The starting design is a 64-residue minibinder set against a plant-type leucine-rich repeat N-terminal domain-containing protein from beech, Fagus sylvatica. All structures and outcomes here come from computational prediction of the interface, and none is measured.

Target, possibly one domain of the full protein: MGTSSLDNKTDGRVTELHLSSPLDADGSFYYKKRLGGEISPSMLELGFLNYLNLSFNDFNLTHIPSFLGSMGSLRHLDLRWAKFSGLIPHPLGNLSSLRYLDLGGNDFNHACIPSFLGSMGNLRHLGLLRANFSGLIPH

Starting design: MTRRIKELRRRDDGTYLAVIEVENDDGDSITIRIIFNAPDGPEETAERVASLIRKLVVALRLVA

Predicted starting complex, target first:
């Protein structure tokens, strides 16, 4: 990682990114601010990241970035209600340290739940509610 | 797009919290949080991370 913009020699080792947008607590909506667009592969420069929360955003039915599966330090990945769609990228199964994964509230277009999710042996939480899957949760 | 550190504090476990406001060209803003280790001091580290935030998301926009 010699091209990192993180100035990696004395880097503040970023361990957690909390990019969740606020929710309306009382159900009224005046103006709801959310992150959108596409998530940059520059996030891979955070080699010590163990917690990523992108929940309650609007990524406009894009796919979950496959490069997240290369972030080997991740223990917690929260992607709830972020308007992700398409296929769940197989490289997420490479996250051998992951203990928390929540994909709920997205739209995976009646796809089957990928079997690799059941093979992730360190998961203590797998959230799939209201994500428009067609199958049973694998073990 | 601009970003500004709103809060910088040490947590009980020795890590640091930076609360960063990100503002788009229309003046709308959202607050994000970064937890990090700062063995060489927290303030310059937090500023370097804040200056890199725009590279972590291809486009930050507020969506109604």
């Amino acid at each position: 990682m010699g091209t990192s913009s993180l100035d990696n020699k004395t880097d503040g080792r970023v361990t957690e990114l909390h990019l969740s947008s606020p929710l309306d607590a009382d159900g009224s909506f005046y103006y709801k601010k959310r992150l959108g667009g596409e998530i940059s592969p520059s996030m891979l420069e955070l080699g010590f990241l163990n917690y990523l929360n992108l929940s309650f955003n609007d990524f406009n039915l894009t796919h979950i970035p496959s490069f997240l599966g290369s972030m080997g330090s991740l223990r917690h990945l929260d992607l709830r209600w972020a308007k992700f769609s398409g296929l769940i990228p197989h490289p997420l199964g490479n996250l051998s340290s992951l203990r928390y994964l929540d994909l709920g509230g997205n739209d995976f277009n009646h796809a089957c739940i990928p079997s690799f999710l059941g093979s992730m042996g360190n998961l203590r939480h797998l959230g799939l509610l209201r994500a428009n899957f067609s199958g049973l949760i694998p073990h | 797009m601009t970003r500004r550190i709103k809060e910088l504090r040490r947590r009980d476990d020795g890590t640091y919290l930076a609360v960063i406001e990100v503002e788009n060209d229309d003046g709308d803003s959202i607050t994000i949080r970064i937890i990090f280790n700062a063995p060489d001091g927290p303030e310059e580290t937090a500023e370097r991370v804040a200056s890199l935030i725009r590279k972590l998301v291809v486009a930050l926009r507020l969506v109604a």

The binder's third strand pairs with the target's backbone from R13 to H18, resting binder I34 and F36 on target V14. The binder's helix reaches target M43 and L46, and its tail makes backbone hydrogen bonds along the target loop from R34 to E38. This is our first working design.

## Mutant 1: A59→S

What does A59→S do to binding?

Prediction: The effect is favourable, and binding improves. In the binder's tail, alanine only grazes target G36 to E38, whereas serine forms a backbone hydrogen bond with target E38 and rests against S40. Binder L60 also gains target I39, although the helix loses its hydrogen bonds to target S40. A better-seated tail may explain the gain, and we keep S59.

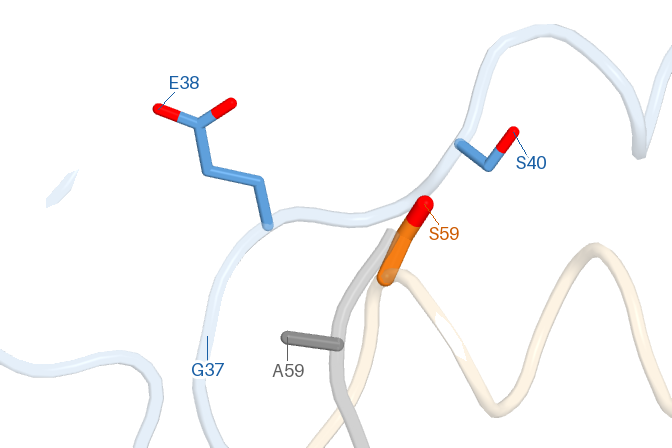
A59→S beside target G37, E38 and S40, with the old side chain gray, the new one orange and target residues blue. The close-ups each come from a single predicted structure, whose polar contacts are dashed; some don't hold up in repeat predictions, and the text doesn't count them.

## Mutant 2: I30→R and I34→V

Is I30→R with I34→V an improvement on the working design?

Prediction: Yes, a large improvement. Both sit on the third strand. Arginine preserves isoleucine's packing against target K33 and L35, while its polar tip adds hydrogen bonds to target S21 and the backbone of S20 and K33. Valine touches target V14 where isoleucine touched L17, and binder R11 gains a salt bridge to target E16. The new polar contacts plausibly help, but we cannot divide the credit. Both substitutions carry forward.

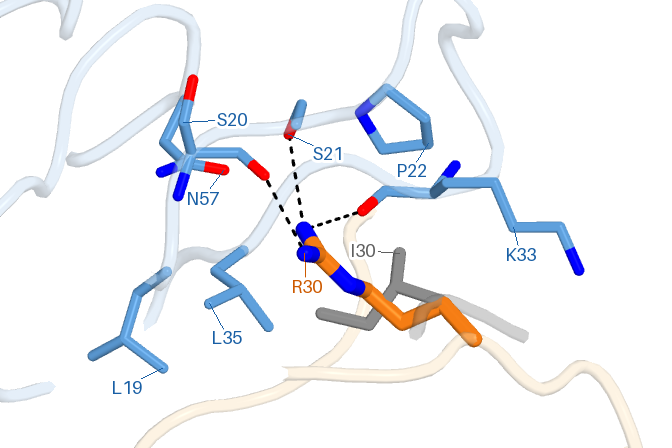
I30→R among target S20, S21, K33 and L35.

## Mutant 3: V34→E and F36→Y

Should we consider V34→E with F36→Y a downgrade?

Prediction: Yes, a severe one. Both strand positions lose their hold on target V14 without finding another lasting contact, and the binder sits differently. A charge and a hydroxyl probably suit this nonpolar patch poorly. The working design stands.

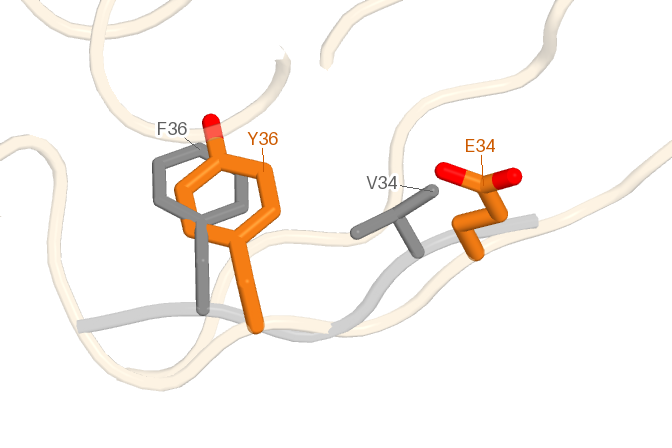
V34→E and F36→Y, with the old binder laid onto the new pose.

## Mutant 4: P39→E

With P39→E, would the complex be more or less stable?

Prediction: About equally stable. The binder's loop proline lies against target N8 and D11. Glutamate adds hydrogen bonds with target T10 and D11, but brings its negative charge near target D7 and D11. Binder T45 and R48 also lose their polar links to that D11. Gains and losses seem to cancel, and P39 stays.

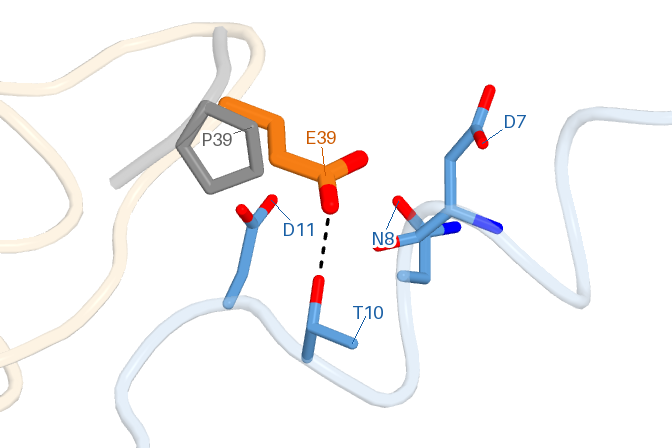
P39→E near target D7, N8, T10 and D11.

## Mutant 5: A38→F

Does A38→F reduce affinity for the target?

Prediction: Yes, it reduces it sharply. The loop alanine just brushes target D11, while phenylalanine presses on target G12. Next door, binder N37 loses its backbone bond to target G12 and its contact with T10, and binder R11 loses its salt bridge. The ring may disturb the end of the strand pairing, at a cost that a new bridge from binder K55 to target E45 cannot cover. We retain A38.

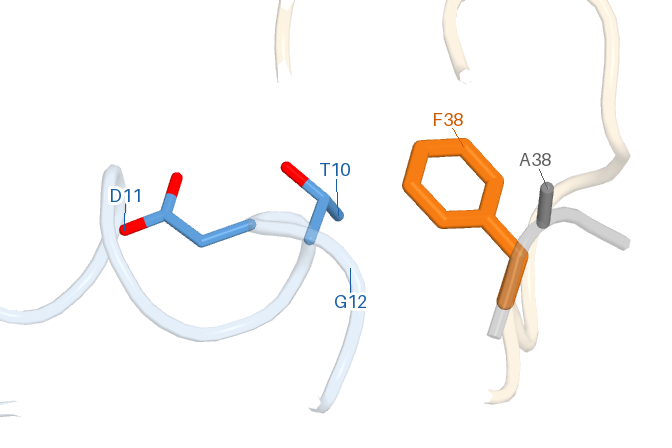
A38→F beside target T10, D11 and G12.

## Mutant 6: I35→E and F36→Q

How do I35→E and F36→Q together affect binding?

Prediction: Very unfavourably, and binding suffers badly. In the working design, I35 bonds to the backbone of target T15 and E16, and binder F36 covers target V14. The mutant cannot be placed reliably on the target, so we have no new contacts to read. Losing two hydrophobic side chains from the pairing strand is a plausible cause. Neither substitution is kept.

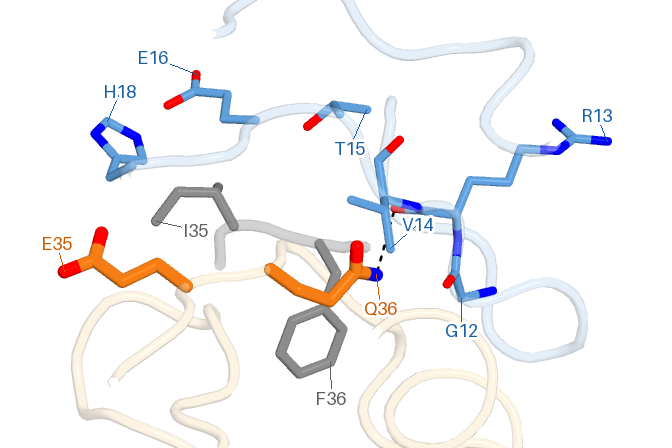
I35→E and F36→Q with target V14, T15 and E16.

## Mutant 7: I32→Y and N37→Y

Do I32→Y and N37→Y improve on the working design?

Prediction: No, the two designs are roughly equal. Both strand positions retain their contacts, with binder Y32 adding target L35 to L19, and binder Y37 adding target T15 to T10. Meanwhile, binder V49 and I53 lose some packing. The rings appear to fit without net benefit, and we leave them out.

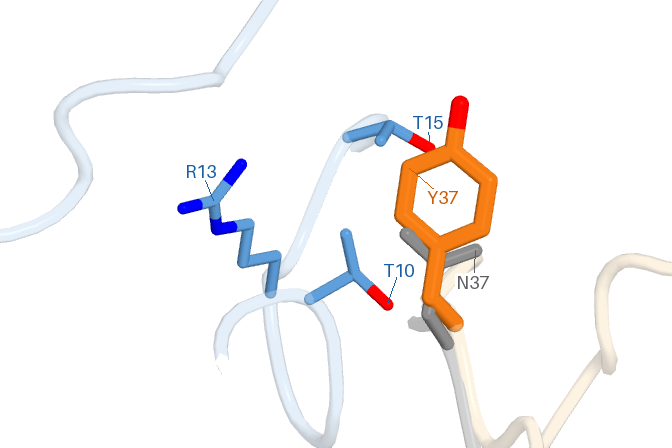
N37→Y beside target T10, R13 and T15.

## Mutant 8: I35→V and L56→A

Is I35→V with L56→A a downgrade?

Prediction: No, an upgrade. On the strand, valine preserves the backbone bonds to target T15 and E16. On the helix, alanine gives up leucine's contact with target S42 but still touches L46. Binder L52 now reaches that L46 too, and binder K55 gains a backbone hydrogen bond with target S42. A smaller side chain may let the helix settle better, though neither substitution is tested alone. Both join the working design.

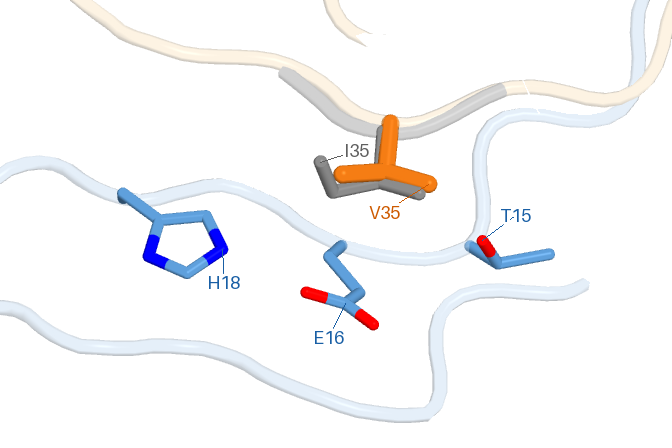
I35→V alongside target T15, E16 and H18.

## Mutant 9: T15→S

If T15→S goes into the binder, does the complex gain or lose stability?

Prediction: It is about as stable as before. This position lies on the binder's second strand, where neither threonine nor serine makes lasting contact with the target. Removing a methyl group there presumably matters little, and the threonine stays.

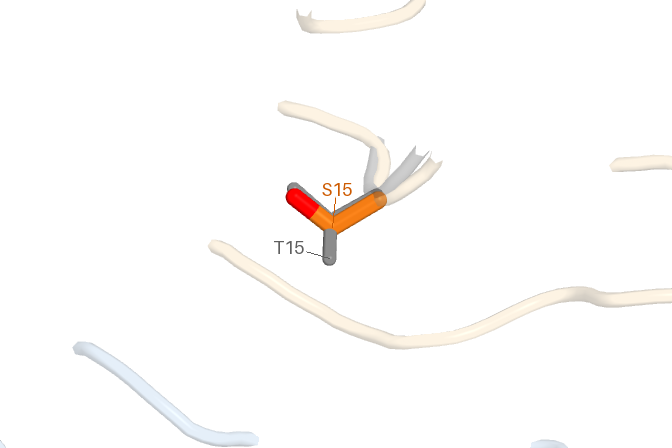
The binder's T15→S, with no target residue near enough to draw.

## Mutant 10: N37→E

Does N37→E lower affinity?

Prediction: No, it leaves it about as it is. Glutamate keeps the backbone bonds to target G12 and R13 and the packing on T10, and also touches target T15. Backbone pairing needs no particular side chain, which may be why asparagine, tyrosine and glutamate all serve here. We continue with N37.

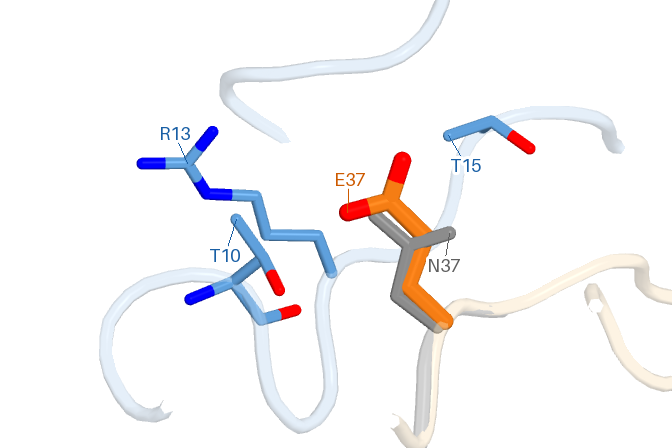
N37→E near target T10, R13 and T15.

## Mutant 11: L60→F and L62→V

What is the effect of L60→F with L62→V on binding?

Prediction: Unfavourable, with weaker binding. In the tail, binder L60 nestles against target I39 and F59, but phenylalanine lies on target L35 instead. Binder position 62 touches target K33 either way. Binder S59 loses its backbone bond to target E38, and binder K55 and A56 lose contacts with target S42 and L46. The ring may fit poorly, though this pair cannot establish that. We take neither.

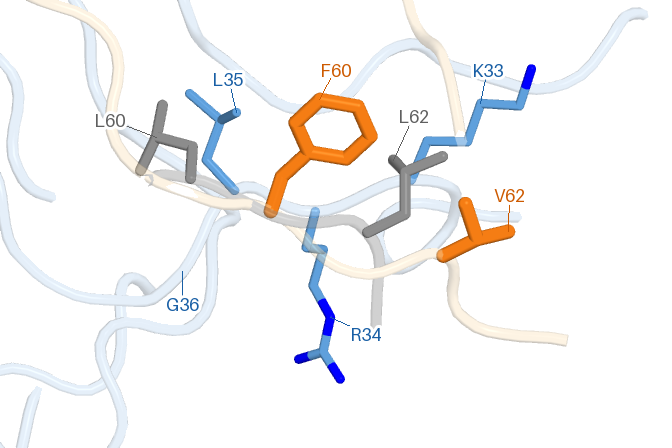
L60→F and L62→V by target K33 to G36, with the old binder laid onto the new pose.

## Mutant 12: F36→Y

Is F36→Y alone an improvement?

Prediction: No, a step backward. Tyrosine still covers target V14, while binder A56 gains target M43 and binder L52 loses target L46. These contacts do not clearly explain the result. A hydroxyl may be costly to bury here, consistent with both earlier pairs that made this position more polar. F36 remains.

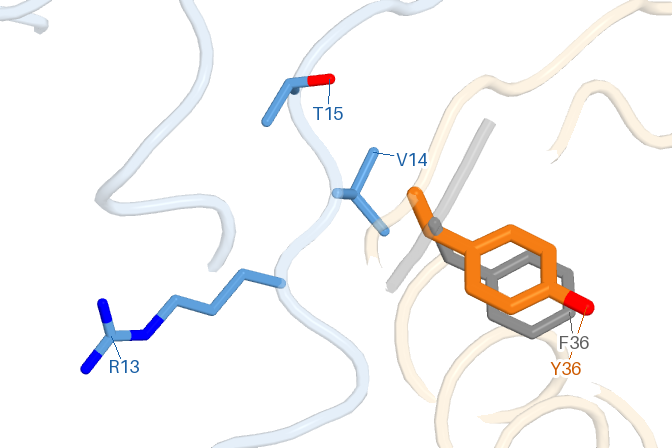
F36→Y against target R13, V14 and T15.

## Mutant 13: N37→E and K55→R

Should N37→E with K55→R count as a downgrade?

Prediction: No, essentially a lateral move. Glutamate again preserves the strand pairing. On the helix, arginine reproduces lysine's backbone hydrogen bond with target S42 and its salt bridge to target E45. Either positive side chain seems adequate, and the working design is unchanged.

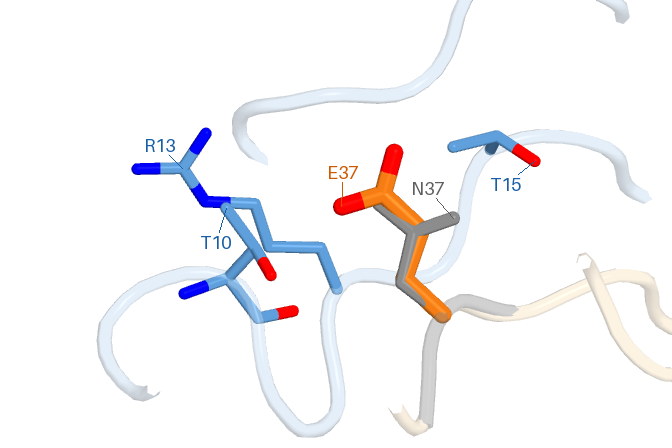
N37→E with target T10, R13 and T15.

## Mutant 14: S51→D and L60→F

Would S51→D and L60→F make the complex more or less stable?

Prediction: Less stable. Helix position 51 has no persistent target contact as serine or aspartate. Phenylalanine again trades target I39 and F59 for L35, making it the likelier cause, although an indirect effect of the aspartate is possible. Both are set aside.

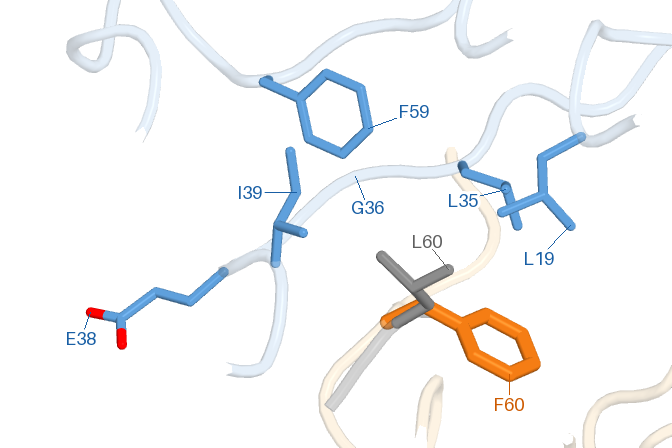
L60→F among target L35, I39 and F59.

## Mutant 15: N37→E and L60→F

Does N37→E with L60→F reduce affinity?

Prediction: Yes, affinity falls. Binder E37 keeps its backbone bonds, while F60 leaves target I39 and F59 for L35, and binder K55 and A56 again lose contacts. Since N37→E alone is neutral, the evidence points to phenylalanine. Leucine's branched shape probably fits this hydrophobic site better than a broad, flat ring. We stay with the working design.

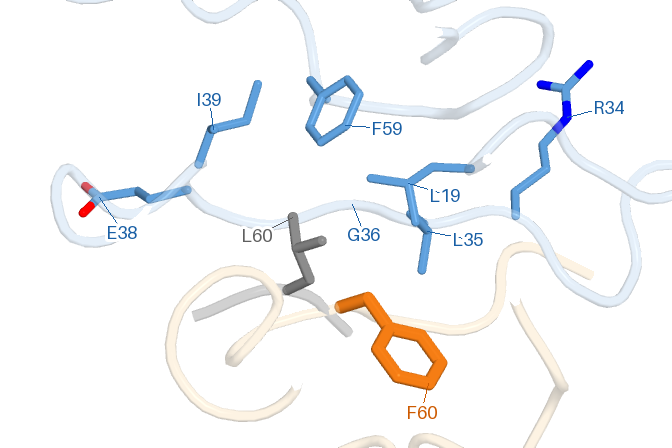
L60→F near target L19, L35, I39 and F59.

## Mutant 16: R33→W and S59→L

How does binding respond to R33→W with S59→L?

Prediction: It is essentially unaltered. On the strand, tryptophan pairs with and leans on target H18 just as arginine does. In the tail, leucine keeps the backbone bond to target E38 and adds contact with S40. This suggests that serine's earlier benefit does not require its hydroxyl. Neither substitution is adopted.

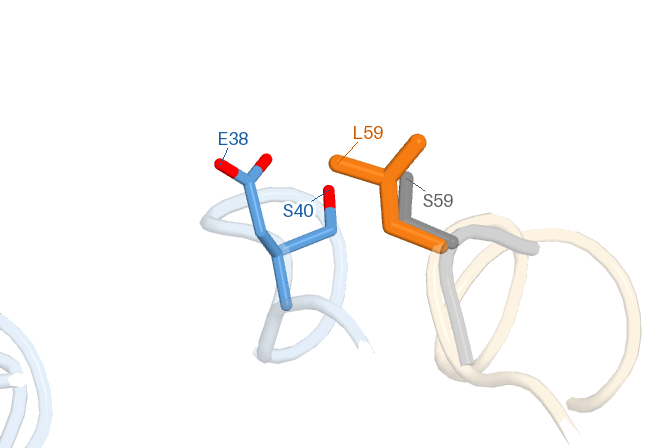
S59→L beside target E38 and S40.

## Mutant 17: L60→F and A64→N

Does L60→F with A64→N improve on the working design?

Prediction: No, it is a step back. The binder's terminal alanine has no stable partner, and asparagine only skims target Y31 and K32. Phenylalanine once more exchanges target I39 and F59 for L35, the probable source of the loss. Neither carries forward.

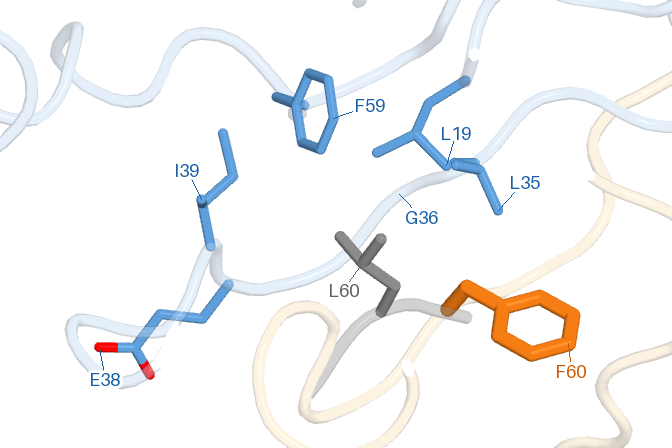
L60→F with target L35, E38, I39 and F59.

## What this target wants

The best design overall is mutant 8, carrying A59→S, I30→R, I34→V, I35→V and L56→A. It is predicted to bind far better than the start, with a confidently modelled interface.

Final design: MTRRIKELRRRDDGTYLAVIEVENDDGDSRTIRVVFNAPDGPEETAERVASLIRKAVVSLRLVA

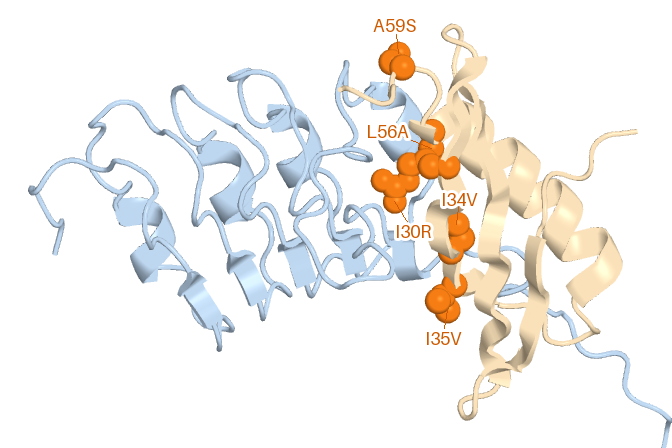
The final complex, with the target pale blue, the binder pale orange and side chains that differ from the start as orange spheres.

The predictions favour a binder strand paired along target G12 to H18, with nonpolar side chains at binder positions 34 to 36 and with V34 and F36 covering target V14. Around that core, the favoured design places positive side chains: binder R30 at the backbone of target S20, and binder R11, R48 and K55 opposite target E16, D11 and E45. It also has a small alanine at binder position 56 against target L46, and a tail paired with the target loop, with binder L60 against target I39 and F59.

Binder positions 33, 37 and 59 bond through their backbones and accept varied side chains, though serine is favoured over alanine at 59. Position 55 takes lysine or arginine. The predictions argue against making the binder's 34 to 36 stretch more polar, even by one hydroxyl at 36, and against phenylalanine at 38 or 60.